User: I have a nanobody designed against an HTH gntR-type domain-containing protein from Bacillales.

Target sequence: MNQGMLQKAIPYYEQVQQTIKERIFNGVYEPGDRLYEVQIAREFAISRSPVREAIRTLINEGLLIMDDKSQIYVYEPSLKDVYEIYECRVALESTAVALVAQKASEDQILQLEKTLSDSASAIKKGEKEEMACLNAKFHELIIDFSDNMRLKKLVNELKSLTNYYRFLNLEGEDRPNVIYKGHFDIFQAIKERNPEKASQKLKEHTHDDLENLVNLLNHKRER

Starting nanobody: QVQLQESGGGLVQAGGSLRLSCAASRSISDDYSLNWYRQPPGMQRELVATIVEDRHTNYADSVKGRFTISRDRARNTVYLQMNSLKPEDTGVYYCNAGEIYVYRKDRENYWGQGTQVTVSS

A model of the two together, with the target as the first chain:
Amino acid sequence: MNQGMLQKAIPYYEQVQQTIKERIFNGVYEPGDRLYEVQIAREFAISRSPVREAIRTLINEGLLIMDDKSQIYVYEPSLKDVYEIYECRVALESTAVALVAQKASEDQILQLEKTLSDSASAIKKGEKEEMACLNAKFHELIIDFSDNMRLKKLVNELKSLTNYYRFLNLEGEDRPNVIYKGHFDIFQAIKERNPEKASQKLKEHTHDDLENLVNLLNHKRER
Amino acid sequence: QVQLQESGGGLVQAGGSLRLSCAASRSISDDYSLNWYRQPPGMQRELVATIVEDRHTNYADSVKGRFTISRDRARNTVYLQMNSLKPEDTGVYYCNAGEIYVYRKDRENYWGQGTQVTVSS
């Protein structure tokens, strides 16, 4: 009787959420910009309810901020927040990569290797959007292959801001190669089945990314 | 309004050490990073070191391992310990307090007048 399966249409709140995210990443919405539910609902020709849900989700992810008067603003990068996010990343991801070095199947190691190969190809072709996607994918595979559901949940709460900062961290012509080298060193430690080395290489890679990001943000603080 | 005053600059031989101090006219909250910049002769000013919340530090690659930034809240003072100095470290060193929200328009950004450091070969 109910043998057919109906695919659920992508909910309006997900479409709105994804559009707002893209606008933040692309700079159409700038840090500190005010967003208005009514204007967004009018733009999409939909009711306010799915817009409110999309905004609530983005607030929970940290890409939007609500003030004391319930006004909605785009997240503003800060040096304090960058340091705090990266401290959390080091703790969670270094644990994850140690588990991967211990437990990853050969198929999982091949998937990590393929991601690096694809990254090297994207760098040679100068494909910035693909490089950003593959950078995020390398880390996501490590989290997934750690097979620790609690760790994955904690990482996912930071995912949107982490990916935002990963995207910023691609600025500069040599940055893709530096990031690739860091990922390669982590992968080599995983392939060697050395959890301590994998953790150490991930910490080094993450610190290198943090230093570049702090330098970029301080440089943008021009008079 | 915050005033920043650098001291401790001077002439030093290569391999030597200097400690720069930056005194603030009042306490500076954690809404600001504290920074040292330098301007080499004929070049643009460049970031040397950053400290946030007394603990998060960042350094330019050219000074890593040789320079240390620190803060004394009780004295409202920021320090730059410069070891193993090289002639390339010659320049005017500026203390800076800048808002941690780097994209804000009209953000507060305070600079000292600078102190000269000269490293002879």

How does it sit on the target?

Advisor: Every structure and binding effect here is inferred by computation, not observed. Residues are numbered sequentially along each chain, without an antibody numbering scheme.

The binder's CDR3 loop lies across target residues E76 to K80 and the helix carrying L217, K220 and R221. CDR2 meets the target's helical stretch from L79 to E87, forming salt bridges with K80 and E87, and also reaches target E211 and V214. CDR1 and the framework add contacts along the target's last helix.

User: What does R107Y in CDR3 do?

Advisor: This candidate ranks level with the start and is not kept. The arginine rests against target R221 and hydrogen bonds to the backbone of target K220. Tyrosine keeps the packing and bonds to the backbone of R221 instead, so the positive charge seems dispensable.

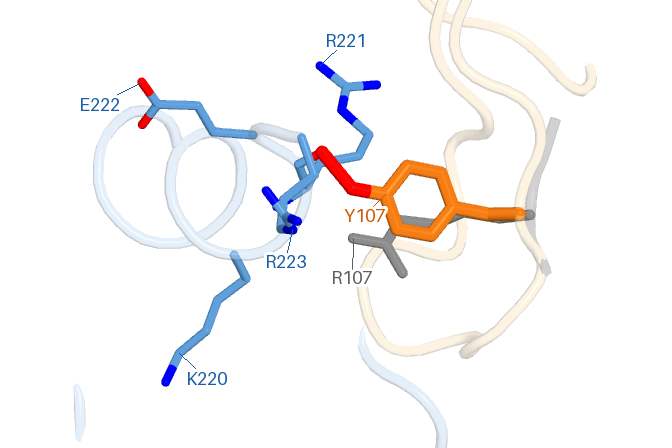
R107Y beside target K220 to R223, with the old side chain gray, the new one orange and target residues blue. Dashes in these pictures mark polar contacts in a single prediction; the text counts only contacts that most of the models share.

User: And V102Q, in the same loop?

Advisor: It scores far below the start and is dropped. Valine lies against target L217 and R221, while the glutamine candidate cannot be placed reliably. A polar amide is probably a poor match for a leucine and the hydrocarbon part of an arginine.

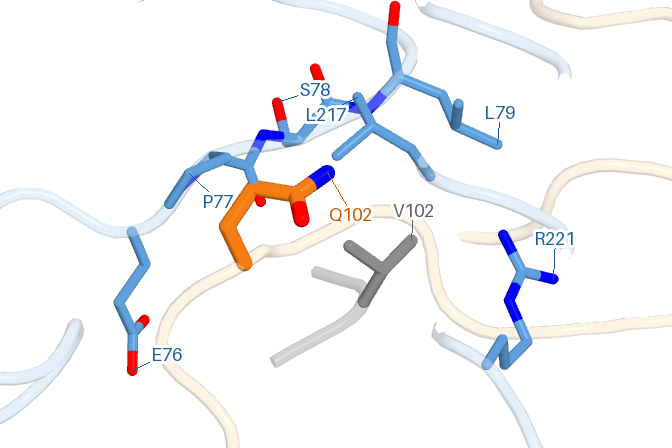
V102Q, overlaid on the earlier design's pose, near target L79, L217 and R221.

User: How about N58Y/I100K?

Advisor: The pair ranks far lower and is discarded. Binder N58, in CDR2, touches target E211 and V214. Binder I100, in CDR3, covers target S78 to K80 and shares a backbone hydrogen bond with L79. No dependable arrangement emerges for the candidate. Lysine might repel target K80, or tyrosine might crowd the helix, but their effects cannot be separated.

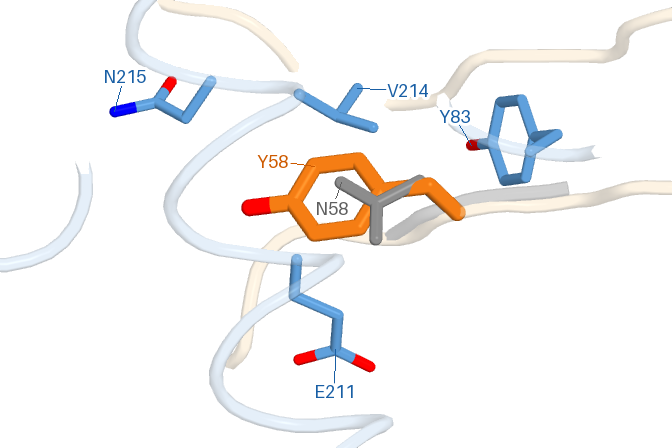
N58Y with target Y83, E211, V214 and N215.

User: What happens with R104Y?

Advisor: It is predicted to weaken binding greatly, so the start stands. This CDR3 arginine forms a salt bridge with target E76, which neutral tyrosine cannot replace. The candidate's placement is uncertain, but losing that charge pairing is a plausible cause.

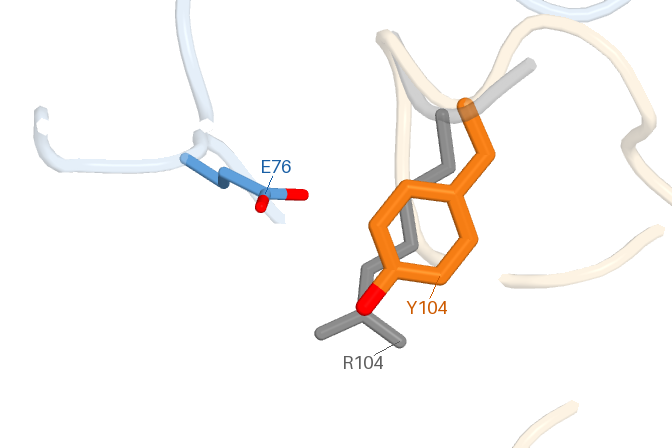
R104Y next to target E76.

User: What about V52L/G98Y?

Advisor: That candidate scores far below the start and is set aside. In CDR2, V52 nestles against target L79 and Y83, and in CDR3, the backbone of G98 hydrogen bonds to target R221. Both edits add bulk where room may be scarce, though with no trustworthy structure and no separate comparison, neither can be singled out.

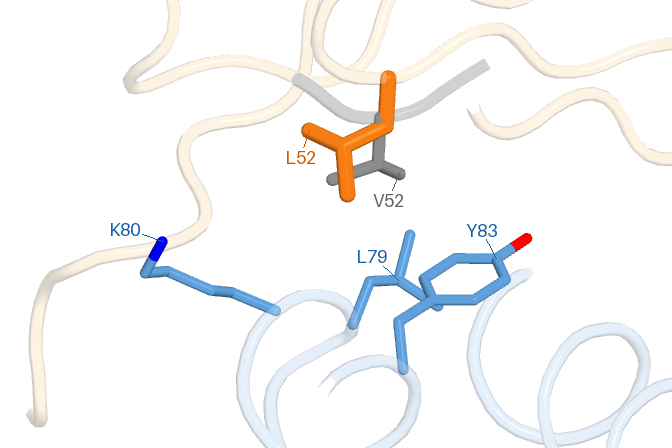
V52L among target L79, K80 and Y83.

User: And R107L?

Advisor: Its rank is essentially unchanged, and arginine stays. Leucine still leans on target R221 but gives up the hydrogen bond to target K220. Binder N109 gains a bond to the backbone of R221, while binder T50 loses its bond to target N218. As with tyrosine, the position appears tolerant.

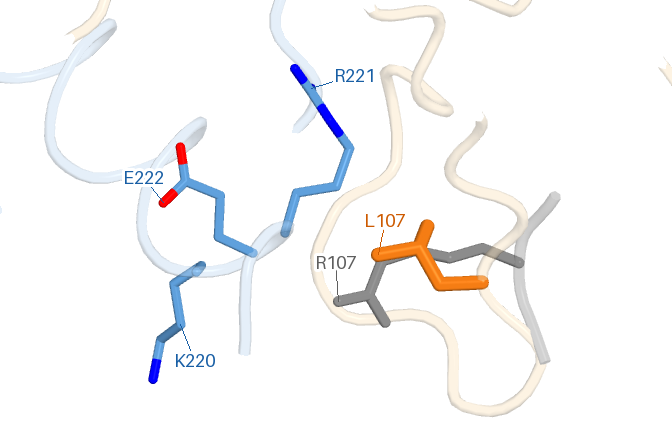
R107L beside target K220, R221 and E222.

User: What does S33N in CDR1 do?

Advisor: It ranks far lower and is not kept. Serine hydrogen bonds to target R221. Asparagine can form hydrogen bonds too, but its larger size may not fit here. That remains a guess, because the candidate has no reliable predicted position.

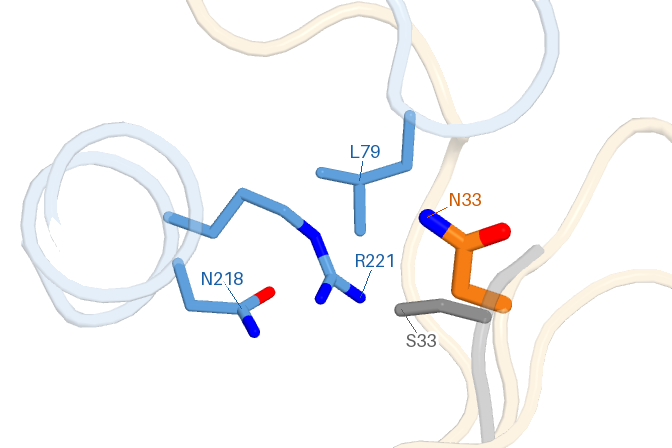
S33N with target L79, N218 and R221.

User: How does N35G/Y103F fare?

Advisor: It scores above the start and becomes the best design so far. In CDR1, N35 only grazes target N218 and R221, and glycine makes no lasting contact. In CDR3, F103 sits against target P31, P77, L217 and K220, just as tyrosine does. Shedding the hydroxyl may suit that largely nonpolar patch, though this pair alone cannot assign the credit.

Elsewhere, binder N96 and N109 gain hydrogen bonds to target R221, and binder V102 reaches target L79. Binder L47 and T50 lose touch with target N218, as does binder N58 with target E211.

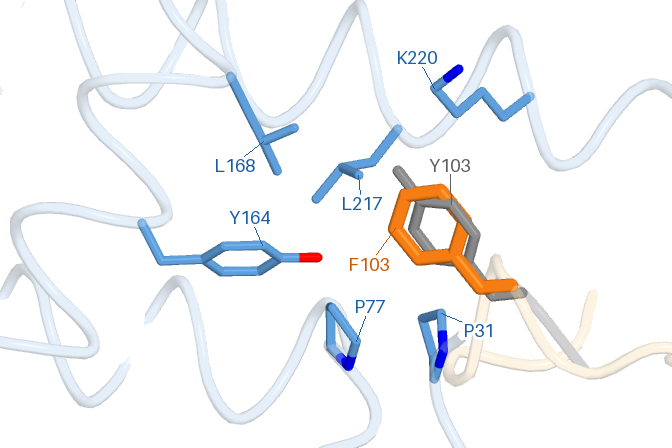
Y103F surrounded by target P31, P77, Y164, L168, L217 and K220.

User: What if Y101L/R104Y is added to that?

Advisor: The candidate is predicted to bind far more weakly and is dropped. The edits remove the CDR3 ring resting on target S78 and the salt bridge to target E76, and the new contacts cannot be resolved. R104Y ranks far lower by itself, so it could explain this without any cost from Y101L.

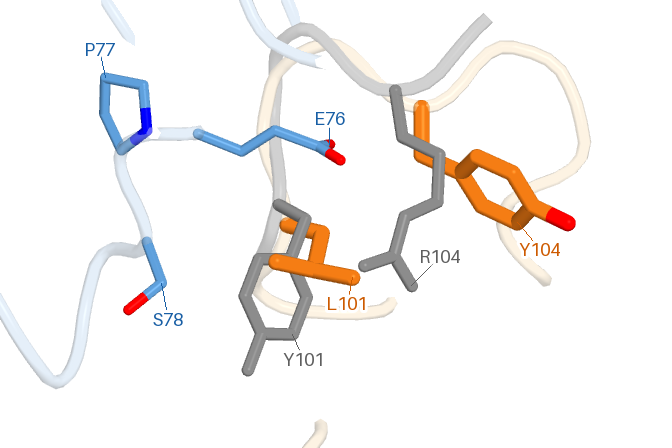
Y101L/R104Y near target E76, P77 and S78.

User: And R55T in CDR2?

Advisor: It roughly ties with the best design so far and is not adopted. Threonine loses the salt bridge to target E87, but binder H56 picks up a hydrogen bond to that glutamate, which may compensate. Salt bridges do not all seem to matter equally.

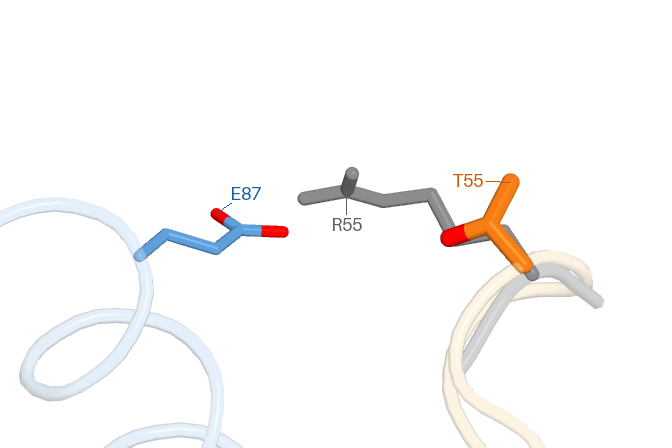
R55T opposite target E87.

User: What about its neighbor, with H56W?

Advisor: This edit is predicted to strengthen binding and is carried forward. Histidine contacts target Y83 and E87. Tryptophan keeps those, extends to target K80 and E84, and hydrogen bonds to E87. The larger ring probably helps by covering more of the helix while offering an NH donor. Binder E53 also no longer sits close to the like charge of target E84.

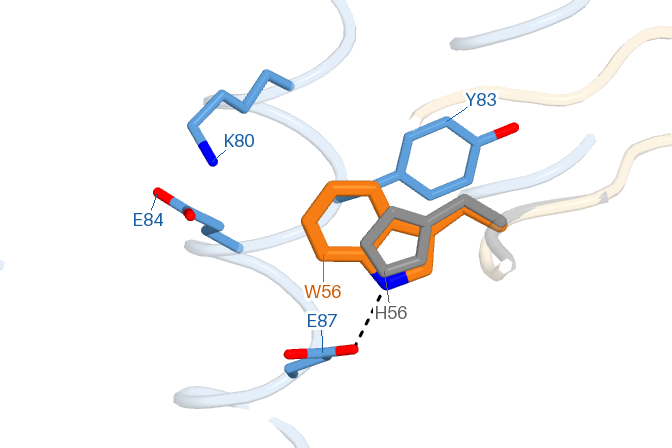
H56W against target K80, Y83, E84 and E87.

User: What does E99D in CDR3 do?

Advisor: It ranks higher and joins the best design so far. Glutamate only brushes target R221, whereas the aspartate residue hydrogen bonds to it through its backbone. The charge is the same, so the shorter side chain may help the loop settle against the target.

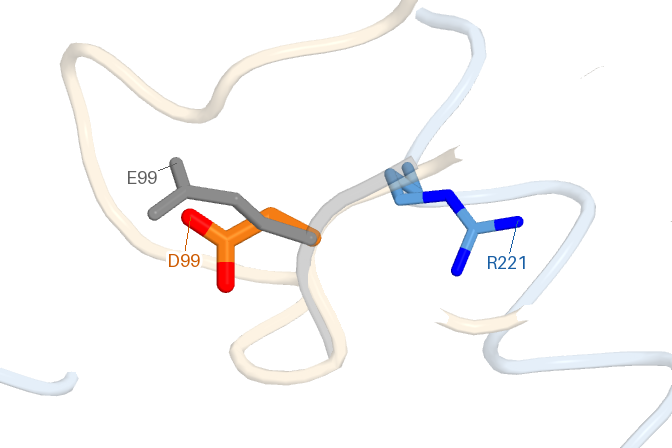
E99D beside target R221.

User: How about G35N/I100T?

Advisor: The pair scores below the best design so far and is left out. The restored N35 skims target N218 and R221. Binder T100 keeps the backbone bond to target L79 and also packs against it. Binder S33, T50 and N58 regain contacts, so the contacts do not explain the decline.

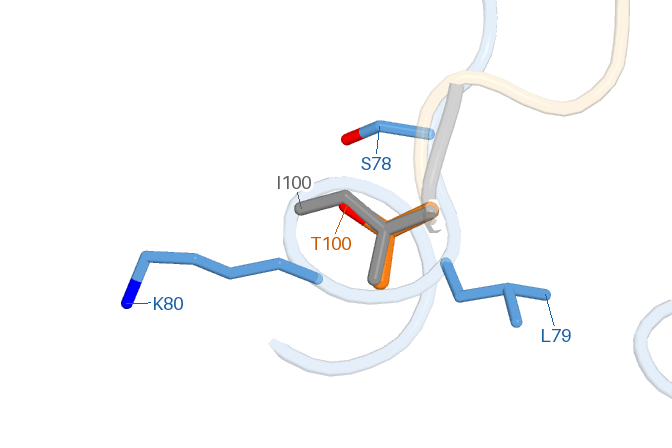
I100T with target S78, L79 and K80.

User: And G35N alone?

Advisor: It scores about the same, so glycine stays. Asparagine again has only marginal contact with target N218 and R221, while binder L47 gains contact with target N215 and binder N58 with target E211. This points to I100T as the cost in the previous pair, perhaps because that position prefers a hydrophobic side chain. It also suggests that Y103F drives the gain from N35G/Y103F, although the surrounding design now differs.

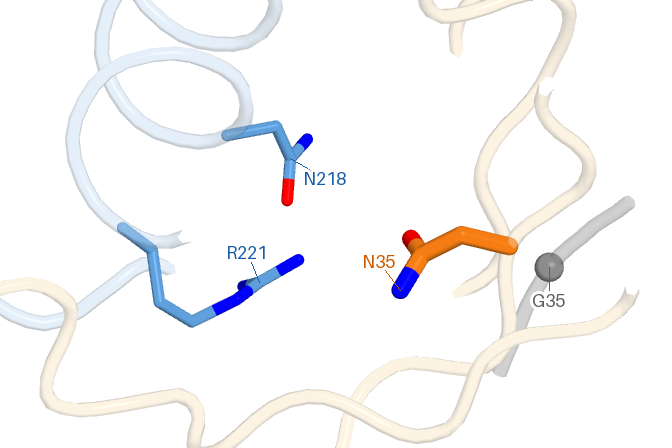
G35N near target N218 and R221.

User: What happens with Y101F?

Advisor: It is predicted to bind more weakly, and tyrosine is retained. Y101 lies against target E76 and S78, but phenylalanine keeps only S78. Binder D99 loses its backbone bond to target R221, although framework Y37 gains a bond to that arginine. Unlike at binder position 103, the hydroxyl seems useful here, possibly because the surroundings are more polar.

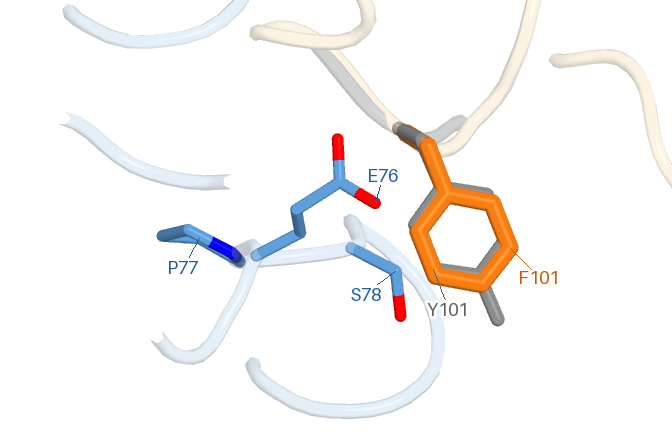
Y101F alongside target E76, P77 and S78.

User: And N96Y/V102Y, both in CDR3?

Advisor: That candidate ranks far lower and is discarded. Y96 rests on target R221, which asparagine hardly reaches. Y102 keeps target L217 but trades L79 and R221 for P77 and K220, and binder F103 loses its contact with L217. The new ring at 102 may intrude on its neighbor's site, though N96Y could contribute too.

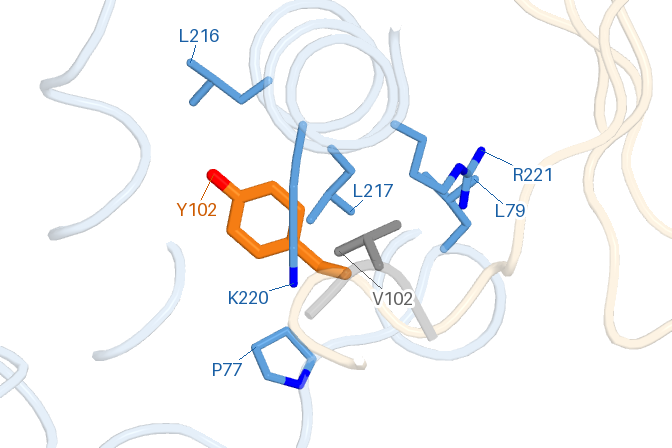
V102Y among target P77, L79, L217, K220 and R221.

User: What does T57P in CDR2 do?

Advisor: It scores below the best design so far and is not kept. Both residues are only at the fringe of target Y83. Binder Y37 and T50 gain hydrogen bonds, while binder D99 loses its bond to target R221. Proline restricts the backbone and removes its NH, so the cost may come indirectly through loop shape.

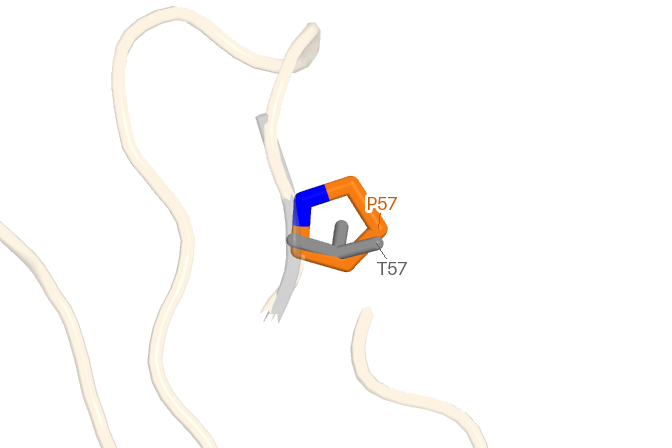
T57P, with no target residue near enough to be drawn.

User: Which design comes out best overall?

Advisor: The one carrying N35G/H56W/E99D/Y103F. It ranks far higher than the start, and its interface is predicted with moderate confidence.

Its sequence is: QVQLQESGGGLVQAGGSLRLSCAASRSISDDYSLGWYRQPPGMQRELVATIVEDRWTNYADSVKGRFTISRDRARNTVYLQMNSLKPEDTGVYYCNAGDIYVFRKDRENYWGQGTQVTVSS

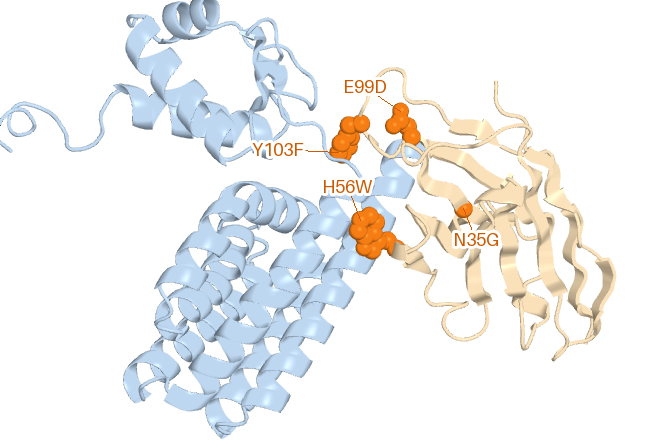
The whole final complex, with the target pale blue, the binder pale orange and side chains that differ from the start as orange spheres.

User: So what does this target want from a binder?

Advisor: In CDR3, the predictions favor a hydrophobic center: I100 with its backbone bonded to target L79, a compact V102 against target L79, L217 and R221, and F103 in the patch around target P31 and P77. Around it they favor polar partners, with Y101 beside target E76 and S78, a positive R104 paired with E76, and a short D99 whose backbone meets target R221.

In CDR2, they favor a large aromatic donor, W56, along the target helix from K80 to E87. Binder positions 35, 55 and 107 tolerate the replacements tried.

They argue against glutamine at binder position 102, asparagine at 33, proline at 57, phenylalanine at 101 and tyrosine at 104. Polar residues at 100 also look unfavorable, as does extra bulk at 52, 58, 96, 98 or 102, though that evidence comes from paired edits.